# Designing a minibinder against the antitoxin HigA

An arginine on a loop near the N-terminus marks one edge of this site on HigA, an addiction module antitoxin from Desulfovibrionales. Beside it lies a helical surface of nonpolar side chains bordered by polar ones.

Target sequence: MATTRKPTHPGCIIRHDYIEPLGLTVTGLAEHLGISRKHLSQVLHERSKVTSGLALRLARAFNTTPELWLNLQRKVDLWEAERDTPDLDKVSPLPGVAEDGTEAR

Starting binder, 90 residues: MSAAEADEALLDRLIREFMEAQRSSGGSPNEVAREFTVAALRAHGVDPEKVHFHSVLDMFEAFGPDPEEPHTRPQARQVLRVVLFIIRAR

Computed backbone of the complex, before any changes:
């Protein structure tokens, strides 16, 4: 079991760091972003990922880069995957791509 | 000066101070960002023990997996705007 803290999901950041302080509604933000309220709600409740298309829309709306949103999503995805992926420790670097301090030649 | 102008002025000052702290520090960029965030909150009357600012730290970390790469001014602006919100809301 990992002991590191789960990273904050981008849906949580949108909800608490943008929607609430800017006084937005979910419906109003969805209209501004050009997505359905259902789609936005699923992202805010962490049931859907921030895709590249949504990251572009969020970047325009919130004056950020799209990479911010994609990287936040990636942090969560990797955190979850490290805990849910069997036999990952059995995969080692291939010969020819190993570097100093790795178990390759 | 309007409230919006005061907020932009504070944001600009936070960015300048962060970039200086990062430039002058020997610590990792993400640890510098953590220490700066705590100090900025305290300097503006927010007790860091009374707020949850993990989103700020996660946003800084989202810009680079390399702990040795310093944050750029545009990256810092994006995150420090959230710090400004925390200051103004509390």
């Amino acid at each position: 079991m990992a002991t590191t803290r789960k990273p904050t999901h981008p849906g949580c950041i949108i909800r608490h760091d943008y929607i609430e302080p800017l006084g937005l509604t979910v419906t109003g933000l969805a209209e501004h972003l050009g997505i359905s309220r259902k789609h936005l709600s699923q992202v805010l409740h962490e049931r859907s990922k921030v895709t590249s298309g949504l990251a572009l829309r969020l970047a325009r709306a919130f004056n950020t880069t799209p990479e911010l949103w994609l990287n936040l999503q990636r942090k969560v995805d990797l955190w979850e995957a490290e805990r849910d992926t069997p036999d990952l420790d059995k995969v080692s670097p291939l010969p020819g791509v190993a570097e100093d301090g790795t178990e390759a030649r | 000066m309007s409230a919006a102008e005061a907020d932009e002025a504070l944001l600009d000052r936070l960015i300048r101070e962060f970039m200086e702290a990062q430039r002058s520090s020997g610590g990792s960029p993400n640890e510098v960002a953590r220490e700066f965030t705590v100090a900025a909150l305290r300097a503006h009357g927010v007790d860091p023990e009374k707020v949850h600012f993990h989103s700020v730290l996660d946003m800084f970390e989202a810009f680079g997996p390399d702990p040795e790469e310093p944050h750029t001014r545009p990256q810092a602006r994006q995150v420090l705007r959230v710090v400004l919100f925390i200051i103004r809301a509390r």

All structures and outcomes here came from computer prediction, and none was measured in an experiment.

The starting binder touched the target through helices 3 and 4. Its D58 formed a salt bridge with target R5, and its M59 lay against target I13, L68 and L72. Each design was built from, and compared with, the best design so far.

## H to N at positions 52 and 54

With H to N at positions 52 and 54, predicted affinity improved. Binder loop residue 52 had no steady contact in either form. On helix 3, N54 kept the histidine's packing against target R5 and added a hydrogen bond, as suits an amide beside an arginine. Both changes were carried forward.

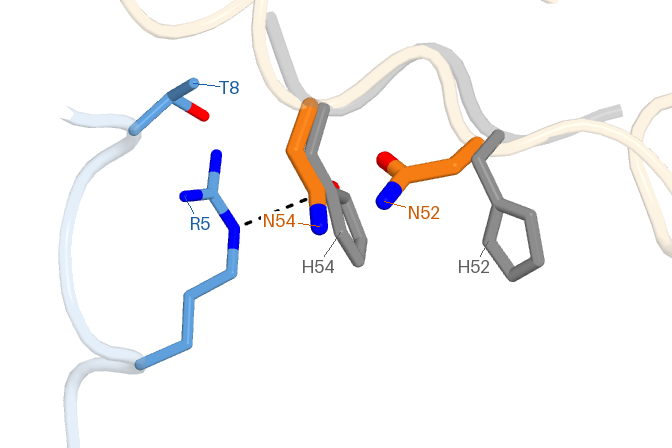
H to N at positions 52 and 54 near target R5 and T8, with old side chains gray, new ones orange and target residues blue. Each close-up shows one of several predicted models, with close polar atoms joined by dashes; the description keeps to bonds found in a majority of the models.

## N to Y at position 54, Q to S at position 78

Changing N to Y at position 54 and Q to S at position 78 weakened predicted binding. Y54 still touched target R5 but made no hydrogen bond. On helix 4, the shorter S78 lost glutamine's bond to the backbone of target T65. Either loss could have mattered.

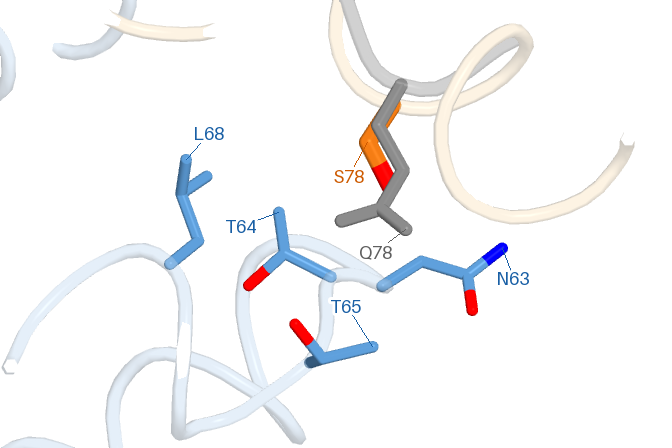
Q to S at position 78, with target N63, T64, T65 and L68.

## A to E at position 39, N to H at position 54

Bearing A to E at position 39 and N to H at position 54, the binder was predicted to bind less strongly. Position 39, on helix 2, made no steady contact, so the lost hydrogen bond to target R5 was the likelier cause.

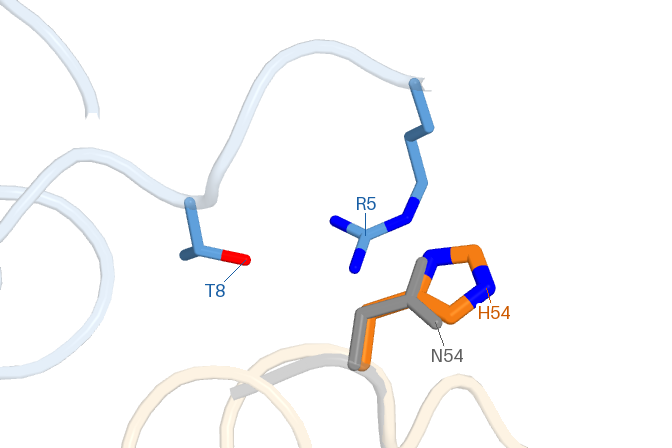
N to H at position 54, with target R5 and T8.

## N to S at position 54, S to G at position 55

Modeling suggested that, upon N to S at position 54 and S to G at position 55, the binder lost much affinity. S54 only grazed target R5, while G55 gave up serine's hydrogen bond to target D17 and most of its contact with I13. Binder F85 also left target P21.

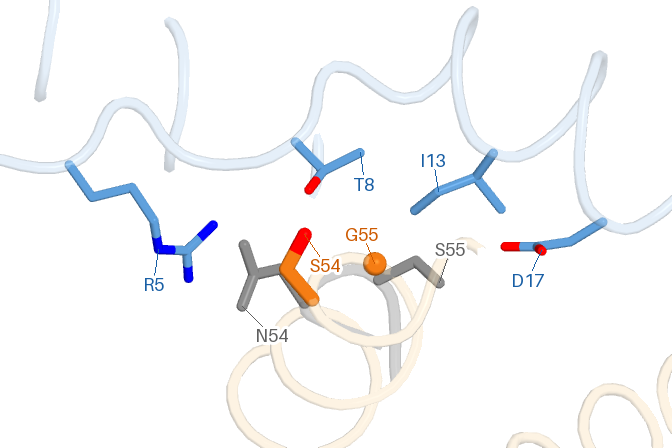
N to S at position 54 and S to G at position 55, with target R5, T8, I13 and D17.

## R to A at position 73

R to A at position 73 made for an essentially unchanged binder in the prediction. Neither side chain at this helix 4 position touched the target steadily, and the change was not kept.

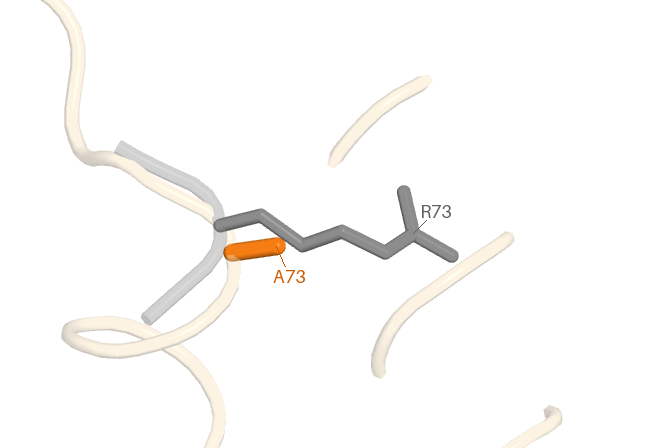
R to A at position 73, with no target residue close enough to draw.

## D to Y at position 58, V to K at position 82

The computed outcome of D to Y at position 58 and V to K at position 82 was a large loss of binding. No reliable pose emerged. Binder D58 had paired with target R5 and K75 and hydrogen-bonded to T8, a network that a bulky, neutral ring probably could not maintain. K82 also put a charge where valine had rested against target D17.

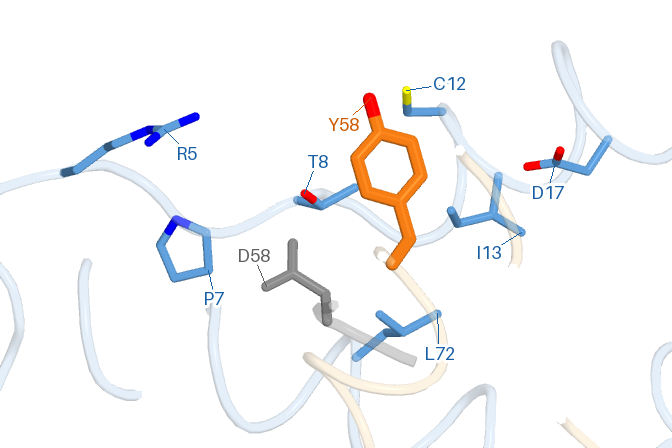
D to Y at position 58, with target residues including R5, P7 and T8.

## S to G at position 55

For S to G at position 55 alone, predicted affinity improved. Serine's bond to target D17 vanished, as did binder F85's contact with P21, but binder N52 now bonded to D17 and lay against H16. Removing the side chain may have let the loop settle closer. The change was carried forward, and it implicated S54, alone or in combination, in the earlier pair's loss.

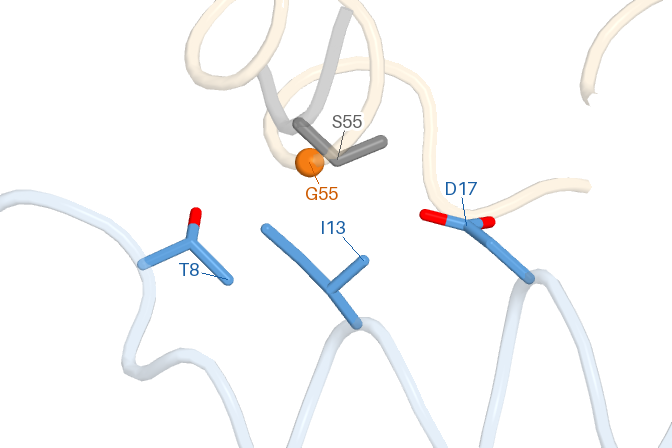
S to G at position 55, with target T8, I13 and D17.

## A to N at position 62

Changing A to N at position 62 sharply weakened predicted binding, leaving no dependable pose. On helix 3, A62 had sat against target L72 with a backbone hydrogen bond to N71. So close an approach probably left little room for a larger, polar group.

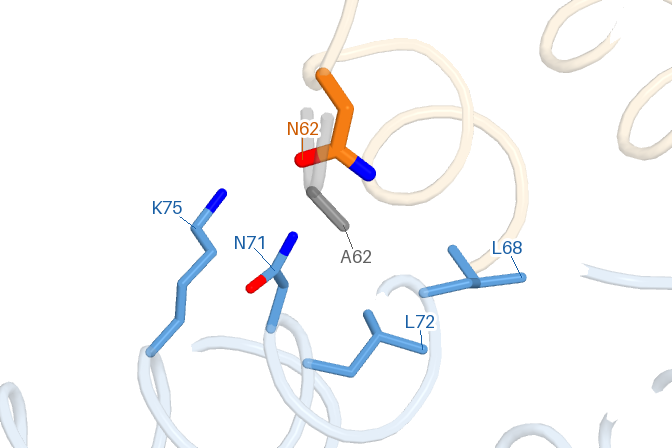
A to N at position 62, laid onto the earlier design's pose, with target L68, N71, L72 and K75.

## M to I at position 59

Bearing M to I at position 59, the binder was expected to bind far less strongly. Methionine had reached target I13, Y18 and L68, whereas isoleucine touched L68 and L72. Despite new contacts elsewhere, binder N52 lost H16 and D17. A long, flexible chain apparently fitted this patch better than a branched one.

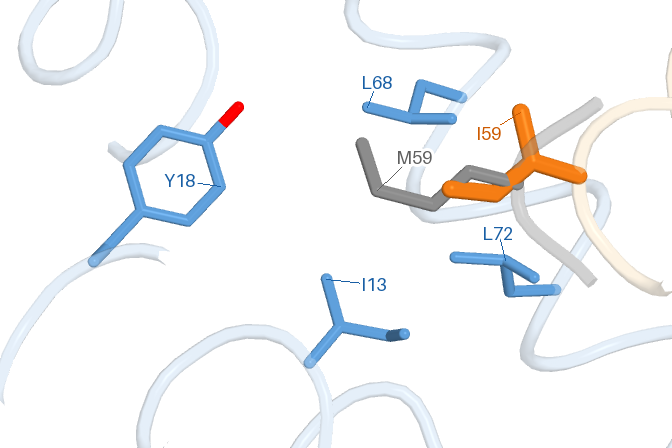
M to I at position 59, with target I13, Y18, L68 and L72.

## Q to S at position 78, V to F at position 82

Modeling suggested that Q to S at position 78 with V to F at position 82 cost much affinity. S78 bonded to target T65 but lost the backbone bond and the contact with T64. F82 additionally reached target I13, yet binder M59 lost Y18 and N52 lost H16. The ring may have crowded its neighbors.

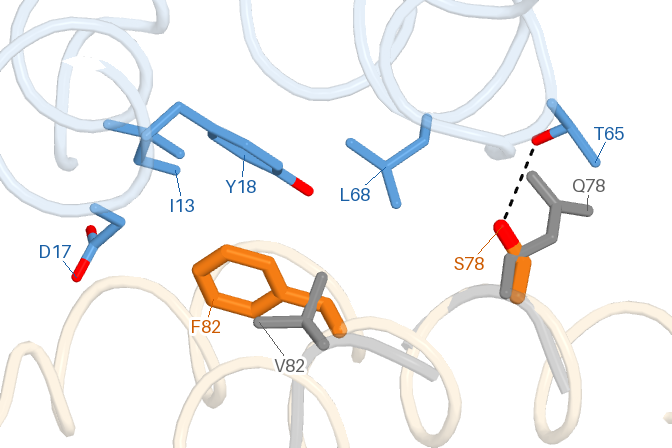
Q to S at position 78 and V to F at position 82, with the old binder laid onto the new pose, near target I13, D17, Y18 and T65.

## A to Q at position 62, V to I at position 82, A to E at position 89

A to Q at position 62, V to I at position 82 and A to E at position 89 made for a far worse predicted binder. Its placement was uncertain. All three enlarged small side chains that had touched the target, at L72, at D17 and Y18, and at P21, respectively. The earlier N62 result made Q62 a plausible culprit.

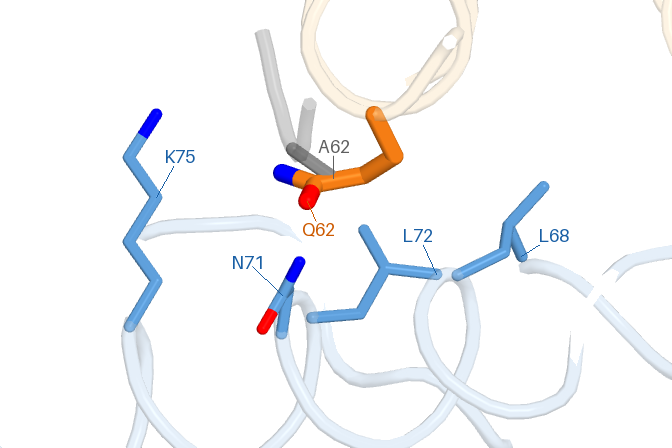
A to Q at position 62, with target L68, N71, L72 and K75.

## R to A at position 16, E to A at position 61, R to M at position 81

The computed outcome of R to A at position 16, E to A at position 61 and R to M at position 81 was a gain in binding. Binder position 16, on helix 1, had no steady contact. A61 gave up a salt bridge to target K75, and M81 lost a bond to the backbone of target N63. Binder F85 regained P21, but the contacts did not clearly explain the gain. All three changes were carried forward.

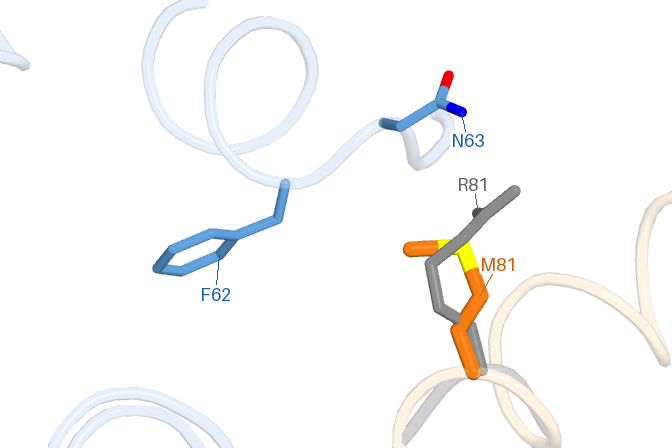
R to M at position 81, with target F62 and N63.

## A to W at position 61, F to D at position 85

With A to W at position 61 and F to D at position 85, predicted affinity declined steeply. No trustworthy pose remained. Binder F85 had covered target Y18, P21 and L22, a nonpolar patch ill suited to a carboxylate. W61 also added bulk near target K75.

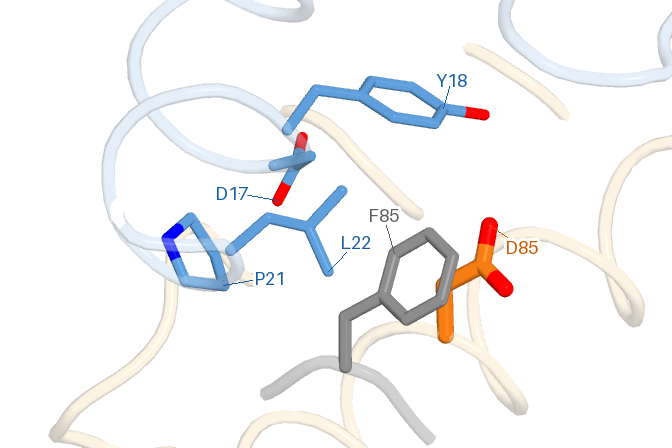
F to D at position 85, with target D17, Y18, P21 and L22.

## N to A at position 54, R to E at position 77, A to L at position 89

Changing N to A at position 54, R to E at position 77 and A to L at position 89 greatly weakened predicted binding. The model could not place the binder reliably. N54 had touched target R5 and A89 had touched P21, while R77 had no steady partner. Lost contact, crowding or the reversed charge could each have contributed.

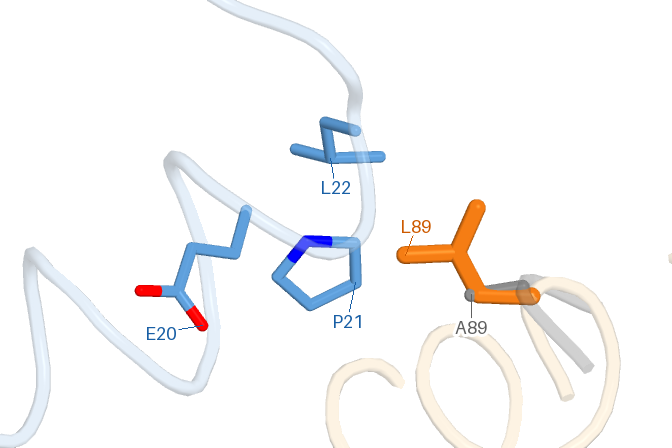
A to L at position 89, laid onto the earlier design's pose, with target E20, P21 and L22.

## F to Q at position 85

Bearing F to Q at position 85, the binder was predicted to bind far less strongly. Glutamine kept target Y18 but lost P21 and L22, and binder N52 came away from H16 and D17. New helix 3 contacts did not compensate, suggesting that this patch needed a broad nonpolar side chain.

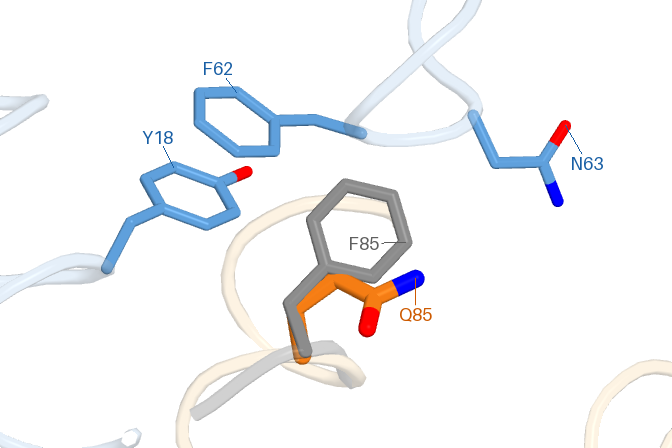
F to Q at position 85, with the old binder laid onto the new pose, near target Y18, F62 and N63.

## F to A at position 63

Modeling suggested that, upon F to A at position 63, the binder gained affinity. Most contact with target L68 disappeared, but binder A62 now packed against N71. Removing the ring may have let helix 3 sit more snugly. The change was carried forward.

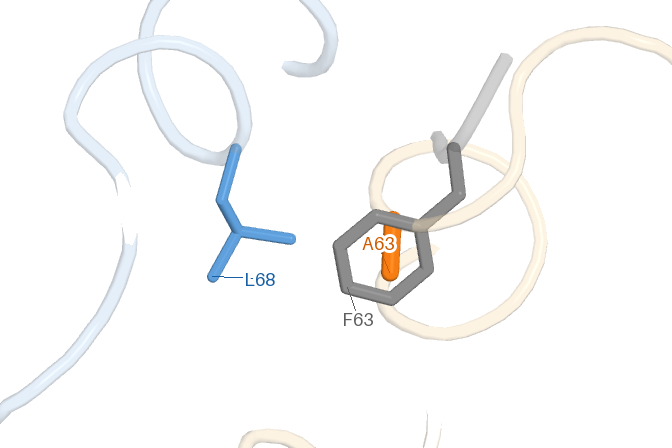
F to A at position 63, with target L68.

## D to S at position 58, Q to M at position 78, F to Y at position 85

D to S at position 58, Q to M at position 78 and F to Y at position 85 made for a worse predicted binder. S58 still bonded to target T8 but lost the R5 salt bridge, and binder N54 also left R5. M78 traded the bond to target T65's backbone for contact with L68. Y85 kept phenylalanine's partners, so the polar losses seemed the likelier cause.

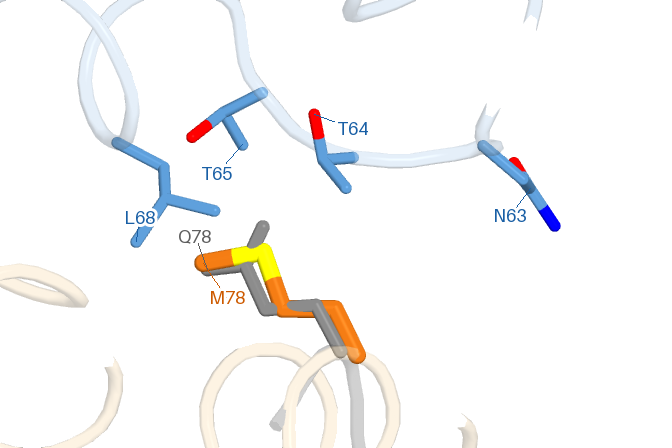
Q to M at position 78, with target N63, T64, T65 and L68.

## N to Q at position 52, N to T at position 54, F to Y at position 85

The computed outcome of N to Q at position 52, N to T at position 54 and F to Y at position 85 was a loss of binding. The longer Q52 lost target H16 and D17, and T54 only brushed R5 and T8. Y85 again kept the ring's contacts, though its own effect was never isolated.

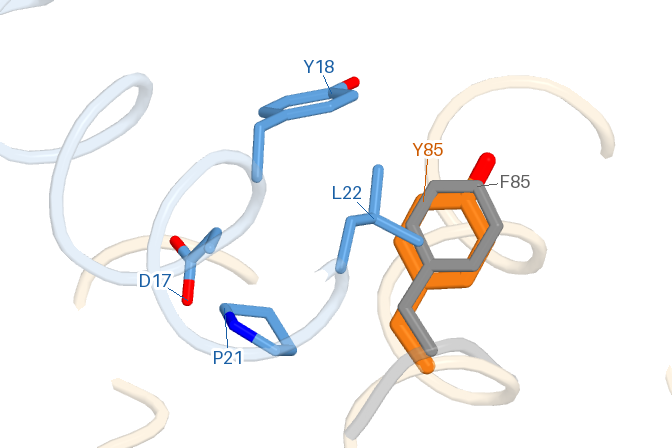
F to Y at position 85, with target D17, Y18, P21 and L22.

## What this target wants

The best design overall came from F to A at position 63 and also carried A16, N52, N54, G55, A61 and M81. It was predicted to bind far better than the start, with a confidently modeled interface.

Final sequence: MSAAEADEALLDRLIAEFMEAQRSSGGSPNEVAREFTVAALRAHGVDPEKVNFNGVLDMFAAAGPDPEEPHTRPQARQVLMVVLFIIRAR

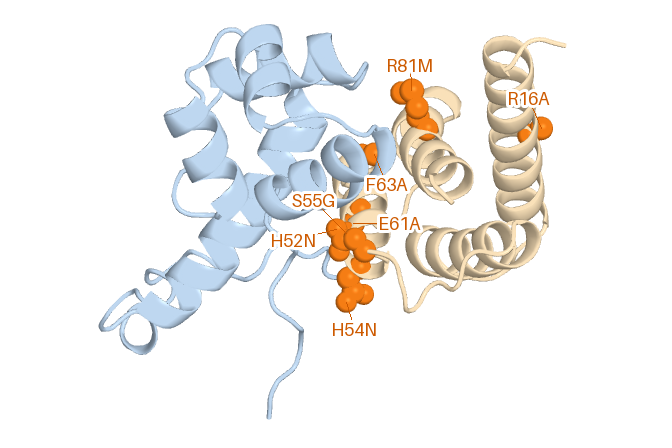
The whole final complex, with the target pale blue, the binder pale orange and side chains that differ from the start as orange spheres.

The predictions favored a nonpolar center: flexible methionine at binder position 59 against target I13 and Y18, and phenylalanine at 85 over Y18, P21 and L22. Around it they favored polar groups of the right length: D58 for target R5 and T8, N54 beside R5, N52 for H16 and D17, and Q78 for the T65 backbone. Support for these polar positions came from combined changes and was less direct.

Small residues were favored at binder positions 55, 62 and 63 and, more tentatively, V82 and A89. The predictions argued against enlarging position 62, branching at 59, or placing glutamine or aspartate at 85. Not every contact was worth keeping: predicted binding improved in designs that shed the salt bridge to target K75 or the ring against L68.